The starting design is a 115-residue nanobody set against a DNA-binding helix-turn-helix protein from [Clostridium] leptum. The structures described here, like every gain, loss and tie in binding, are computed rather than measured.

Target sequence: MKNLFGAILQELRKDHKITQKDLADILGVTSKTISNYETGSQFPDLLIIIKLAEYFDVNMDYLGGRTRISSKWETIEKGLEVNNLNLNLDDLLTLDNEDKKLIISFIKRLRKQKSYPQKNKNSI

Starting nanobody, numbered sequentially along its chain: QVQLQESGGGLVQPGGSLRLSCAASGSGSIMRVVGWYRQPPGKQREWVATILTSGSTNYADSVKGRFAISRDNAKNTVYLQMNDLKPEDTAVYYCNALIRRRGSWGQGTQVTVSS

Here is the predicted structure of the unmutated complex.
Amino acid sequence: MKNLFGAILQELRKDHKITQKDLADILGVTSKTISNYETGSQFPDLLIIIKLAEYFDVNMDYLGGRTRISSKWETIEKGLEVNNLNLNLDDLLTLDNEDKKLIISFIKRLRKQKSYPQKNKNSI
Amino acid sequence: QVQLQESGGGLVQPGGSLRLSCAASGSGSIMRVVGWYRQPPGKQREWVATILTSGSTNYADSVKGRFAISRDNAKNTVYLQMNDLKPEDTAVYYCNALIRRRGSWGQGTQVTVSS
Repeated sequence: MKNLFGAILQELRKDHKITQKDLADILGVTSKTISNYETGSQFPDLLIIIKLAEYFDVNMDYLGGRTRISSKWETIEKGLEVNNLNLNLDDLLTLDNEDKKLIISFIKRLRKQKSYPQKNKNSI
Repeated sequence: QVQLQESGGGLVQPGGSLRLSCAASGSGSIMRVVGWYRQPPGKQREWVATILTSGSTNYADSVKGRFAISRDNAKNTVYLQMNDLKPEDTAVYYCNALIRRRGSWGQGTQVTVSS
């Protein structure tokens, strides 16, 4: 289980286009400490992990390598709220598979028809 | 296409104030995590301040109490209010913003503090 965190941290930092020194300054640690986190030589305590998740705007399961879905729950909820259109995620998850397929196919048709920008493969 | 533009730099006397702006334009350009950085003459770029998606702020020790970062979500703009400016604050100031999971840098704005 070790080392997924270090690789994910490095990817997030490079995607954010900041240096190890920049991140070290933000967290109040040394550049060497950030380098050690990224290589797996040192593992941060829980408070640093929480700060990293907040800084990179990702959930903690993503940072720990347990999921490829990086979005915070609150961000997903806000993204689904449109002018009092309250979507309950549990309502979607409890649909049977046939109804889920129908919804997915409808979303795919709308995205093609309206020429929405393609999503980055590294983000969900 | 997303573009970041800093503005508000200039020449001021010690003890003076400036307000820098970082604005993003283009489709899907909502700035989430935004930071201000500066590069003093002949030195490496250094972090100044960050505003998180939540609105929480954090500052380098050298500017705490003098600088304030804020955002206006309606204008998709982040500000750096700089008060009690000192000669050591002279630098090119850059903003960096997280937009759609990738960081973007502005081109910079010059701040010169000189008597």

The nanobody's framework lies along a target helix, with Y37 against D22, R45 salt-bridged to it, and W47 over D25 and I26. Binder V33 in CDR1 and T50 and L52 in CDR2 gather around target Y55, while binder R32 and R101 pair with target D57. In CDR3, N96 and L98 meet target H16, R102 pairs with D15, and G103 bonds to D15 backbone to backbone.

Given R32L and R101P, the mutant is expected to fall far short of the starting design in binding. Neither replacement can keep the salt bridge to target D57, and proline also constrains the backbone. No reliable pose emerges, so these causes are only inferred.

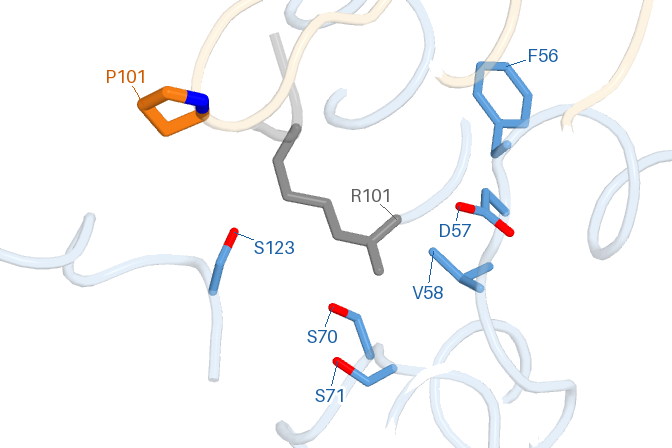
R101P overlaid on the earlier pose near target D57 and S70, with the old side chain gray, the new orange and target residues blue. These views use one predicted model apiece and draw its polar contacts as dashes; the text goes by what most predictions agree on, which may be fewer bonds.

Swapping in R32N and L98V is predicted to strengthen binding. N32 gives up the salt bridge to target D57, while the smaller V98 still rests on H16. Binder T53 settles against D57 and R45 gains a backbone hydrogen bond with K21, though V33 and N96 lose contact with parts of H16. Neither mutation can be credited alone, and both pass into the working design.

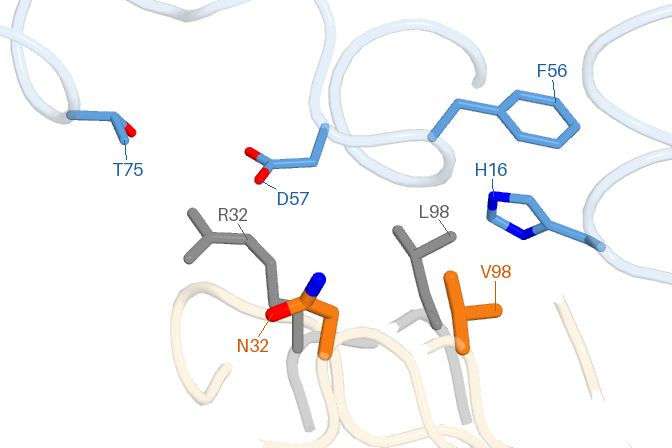
R32N and L98V with target H16 and D57.

As a variant of the working design, V33Y with T53S is modelled as a weaker binder. Valine lay against target Y55, whereas tyrosine reaches H16 and hydrogen-bonds to F56 and D57. S53 only grazes D57. Binder R101 leaves target S70 and takes over D15 from R102, suggesting that the new contacts disturb CDR3.

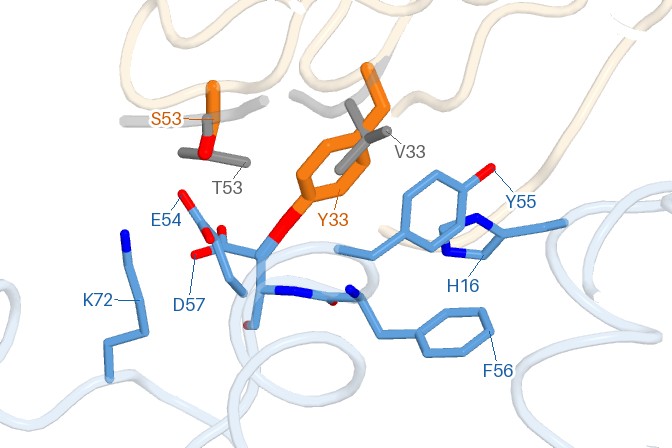
V33Y and T53S with target H16, Y55 and D57.

The pair R102P and G103Y greatly underperforms the working design in predicted binding. Both original residues held target D15, by salt bridge and backbone hydrogen bond respectively. The mutant cannot be placed with confidence, perhaps because proline and a bulky ring distort this close approach.

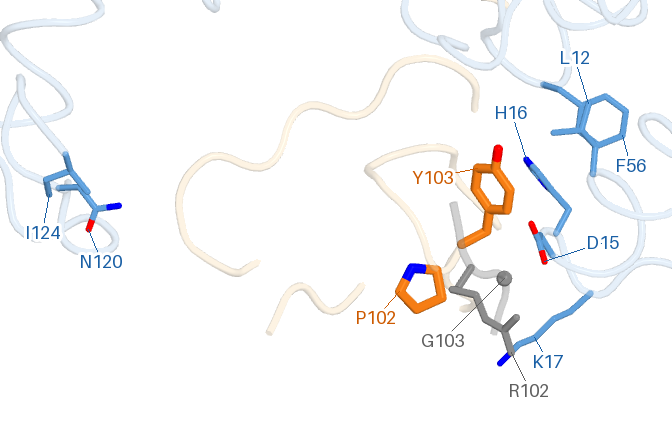
R102P and G103Y with target D15, H16 and K17.

With V33L and S56I, binding is expected to fall far below that of the working design. V33 rested on target Y55 and S56 just brushed E54. Leucine may crowd Y55, but without a dependable pose the cause stays open.

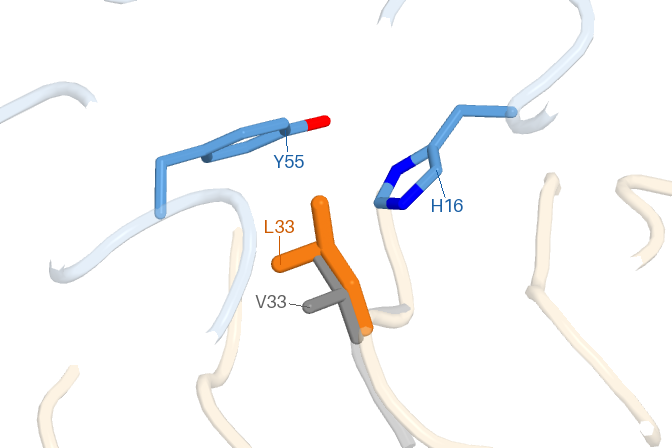
V33L overlaid on the earlier pose beside target H16 and Y55.

Introducing S54R and I99L leaves a weaker predicted binder. S54 scarcely met target E54, and arginine instead forms a salt bridge with E74. Position 99 has no lasting contact before or after, so the contacts do not explain the decline.

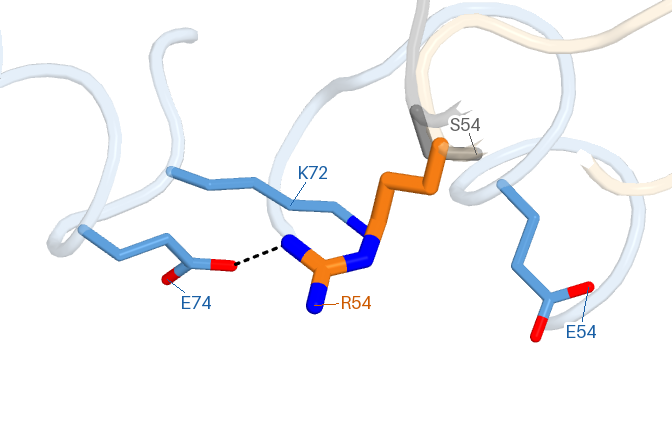
S54R with target E54, K72 and E74.

The V33W and R101Y mutant is computed to bind far more weakly than the working design, and its placement is uncertain. Tryptophan may be too large for valine's place on target Y55, and the arginine that hydrogen-bonded to S70 is gone.

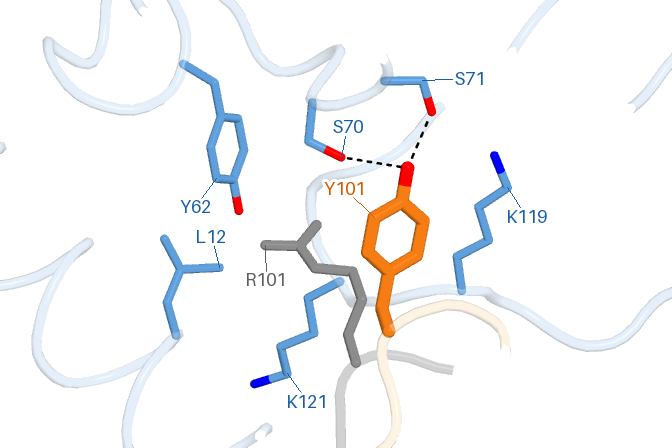
R101Y with target Y62, S70 and S71.

Set against the working design, L52M with G103Y does far worse in predicted binding and finds no convincing pose. Flexible methionine may fit target E54 and Y55 less snugly than leucine, while tyrosine may obstruct the backbone bond to D15.

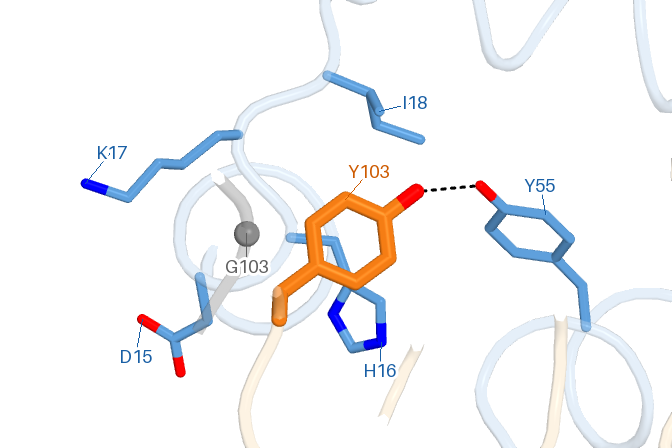
G103Y with target D15, H16 and K17.

Given R100K and G103L, the mutant is expected to trail the working design by a wide margin, with no trustworthy pose. R100 had no stable target contact and lysine keeps its charge, so suspicion falls on the bulk added where glycine met target D15.

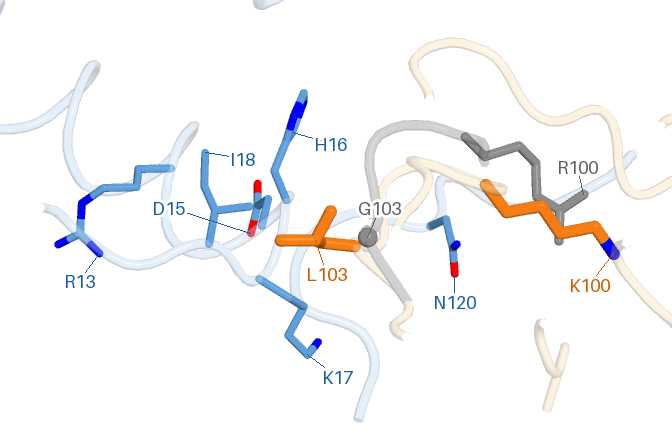
R100K and G103L overlaid on the earlier pose near target D15 and K17.

Swapping in T50V and R101L is predicted to weaken binding greatly. Valine removes a hydroxyl beside target Y55, and leucine cannot reproduce arginine's hydrogen bond to S70. Either loss of polarity could matter, but the new pose is too uncertain to tell.

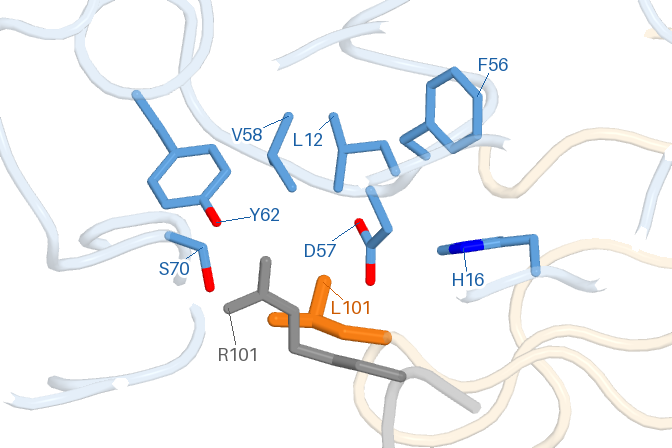
R101L with target D57, Y62 and S70.

The mutant carrying I99N and R102T is modelled as a much weaker binder. T102 only skims target D15, losing the salt bridge, and position 99 still makes no steady contact. The drop comes despite new contacts from binder T53 to target D57 and from binder G103 and W105 to K17.

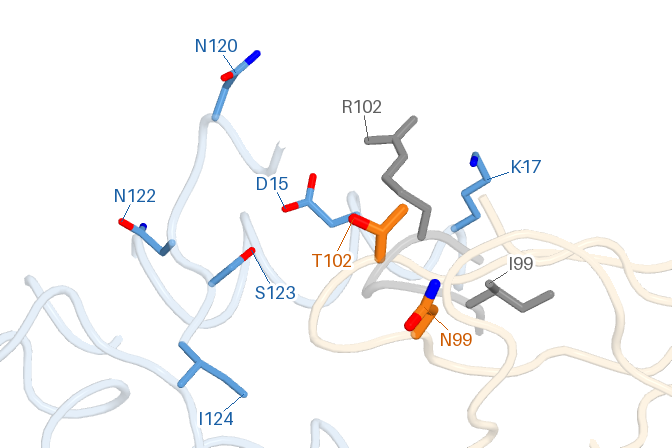
I99N and R102T with target D15 and K17.

S56R with R102T roughly matches the working design in predicted binding and is not carried forward. The salt bridge to target D15 is again lost, but R56 lies against E54 and pairs with its charge, where serine hardly reached. This may compensate, or I99N may have caused much of the previous loss.

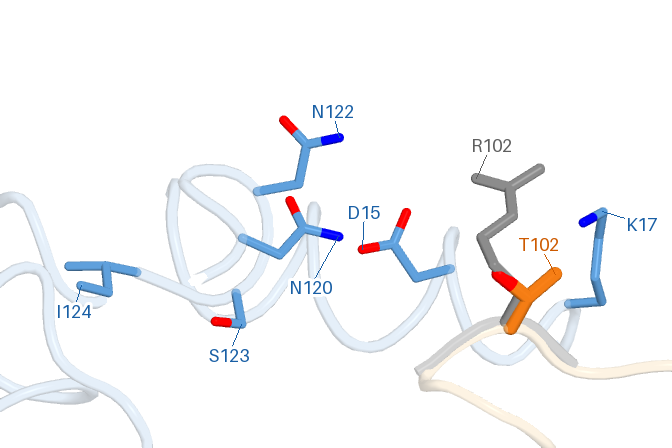
R102T with target D15 and K17.

With V98I and G103N, the mutant is expected to bind far less well than the working design. Isoleucine adds bulk against target H16, and asparagine adds a side chain where glycine bonded to D15. Crowding is plausible, though no reliable pose confirms it.

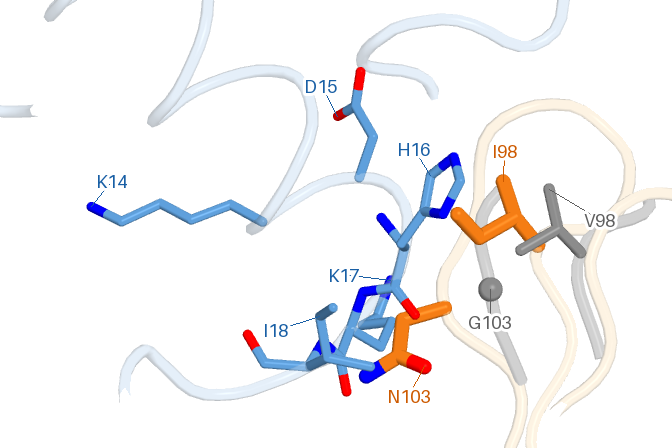
V98I and G103N overlaid on the earlier pose near target D15 and H16.

Introducing T50Y and N96Q sharply lowers predicted binding and leaves the pose unresolved. Tyrosine may not fit where threonine met target Y55, and the longer glutamine may misplace the amide that bonded to the H16 backbone.

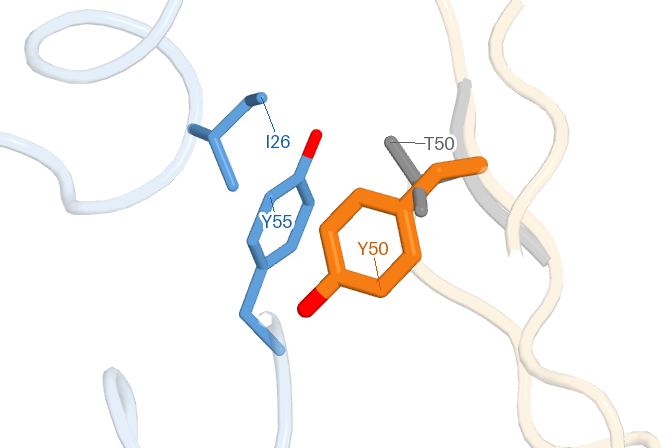
T50Y overlaid on the earlier pose beside target I26 and Y55.

As a variant of the working design, S56I with G103A is computed to be a far weaker binder. Position 56 still only brushes target E54. A103 presses on H16 and K17, and its backbone bond moves from D15 to K17. Binder R45, R101 and R102 lose their links to K21, S70 and D15 respectively, suggesting that even a methyl group here shifts the interface.

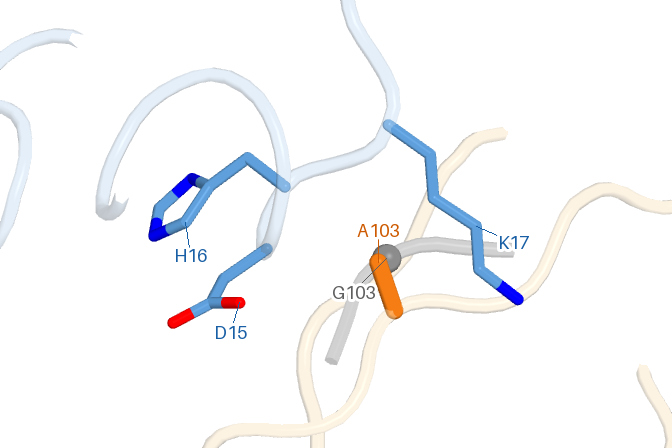
G103A with target D15, H16 and K17.

The pair N58Q and R101Y heavily underperforms the working design in modelled binding. Q58, like asparagine, stays marginal near target I26. Y101 trades the hydrogen bond to S70 for glancing contact with D15, S71 and K119, the likelier cause of the loss.

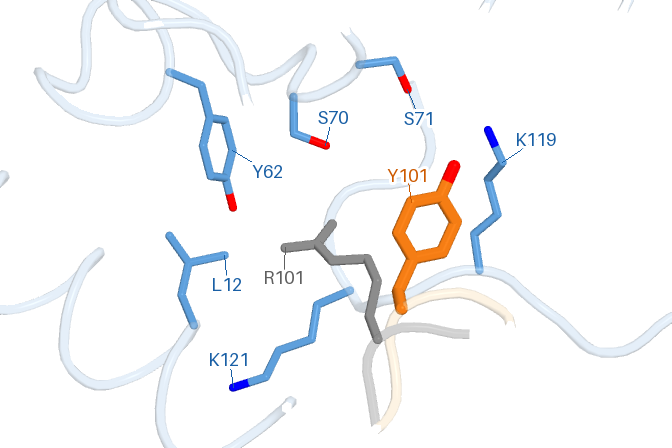
R101Y with target S70, S71 and K119.

Given R102N and G103I, binding is expected to fall far short of the working design's. No credible pose results. Asparagine lacks the charge that paired with target D15, and branched isoleucine probably hinders the backbone approach that glycine allowed.

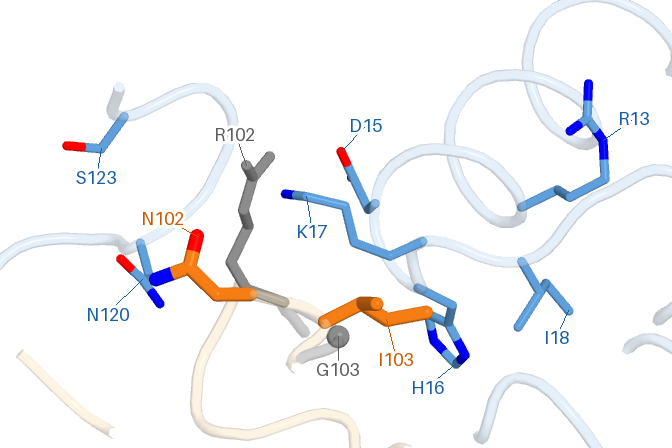
R102N and G103I overlaid on the earlier pose near target D15 and K17.

Swapping in T50N and T53R yields a stronger predicted binder, and both mutations are kept. The threonines rested on target Y55 and D57, yet N50 only grazes I26 and Y55, and R53 hardly reaches D57. Binder N32 now lies against D57 and hydrogen-bonds to it, while R102 loses its salt bridge to D15. The benefit may therefore be indirect, and cannot be assigned to either mutation.

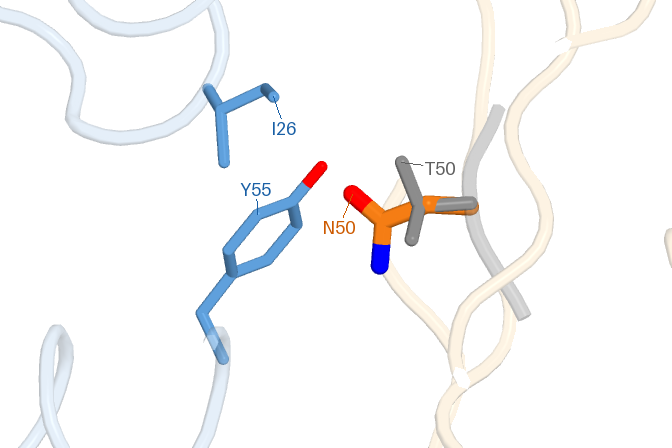
T50N with target I26 and Y55.

The best design overall carries R32N, T50N, T53R and L98V: QVQLQESGGGLVQPGGSLRLSCAASGSGSIMNVVGWYRQPPGKQREWVANILRSGSTNYADSVKGRFAISRDNAKNTVYLQMNDLKPEDTAVYYCNAVIRRRGSWGQGTQVTVSS

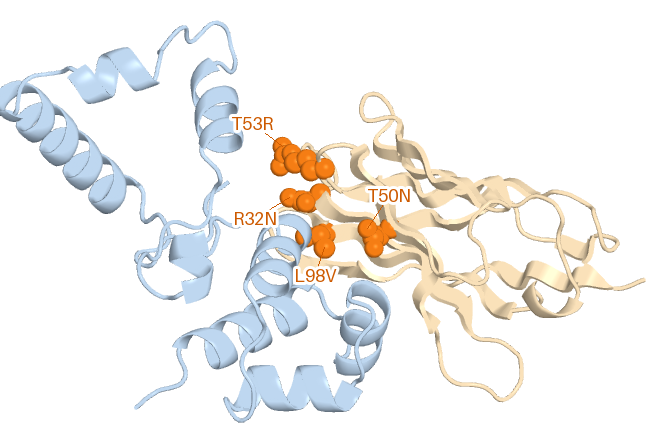
The final complex, with the target pale blue, the binder pale orange and side chains that differ from the start as orange spheres.

The predictions favor a binder whose backbone runs close to target D15, H16 and K17, held by binder N96, G103 and W105, with a compact V98 on H16. They also favor aliphatic V33 and L52 on target Y55, a neutral, polar N32 at D57, and R101 reaching S70. Framework Y37, R45 and W47, never varied here, supply aromatic surfaces and positive charge to the target helix spanning K21 to I26.

The changes to avoid are any side chain at binder position 103, a larger residue at 33, and loss of arginine at 101. Every such mutant is predicted to bind more weakly, although each also carries a second mutation. Salt bridges alone are a poor guide on this target: the best design gives up those to D57 and D15, while keeping its backbone hydrogen bonds around H16 and compact packing on H16 and Y55.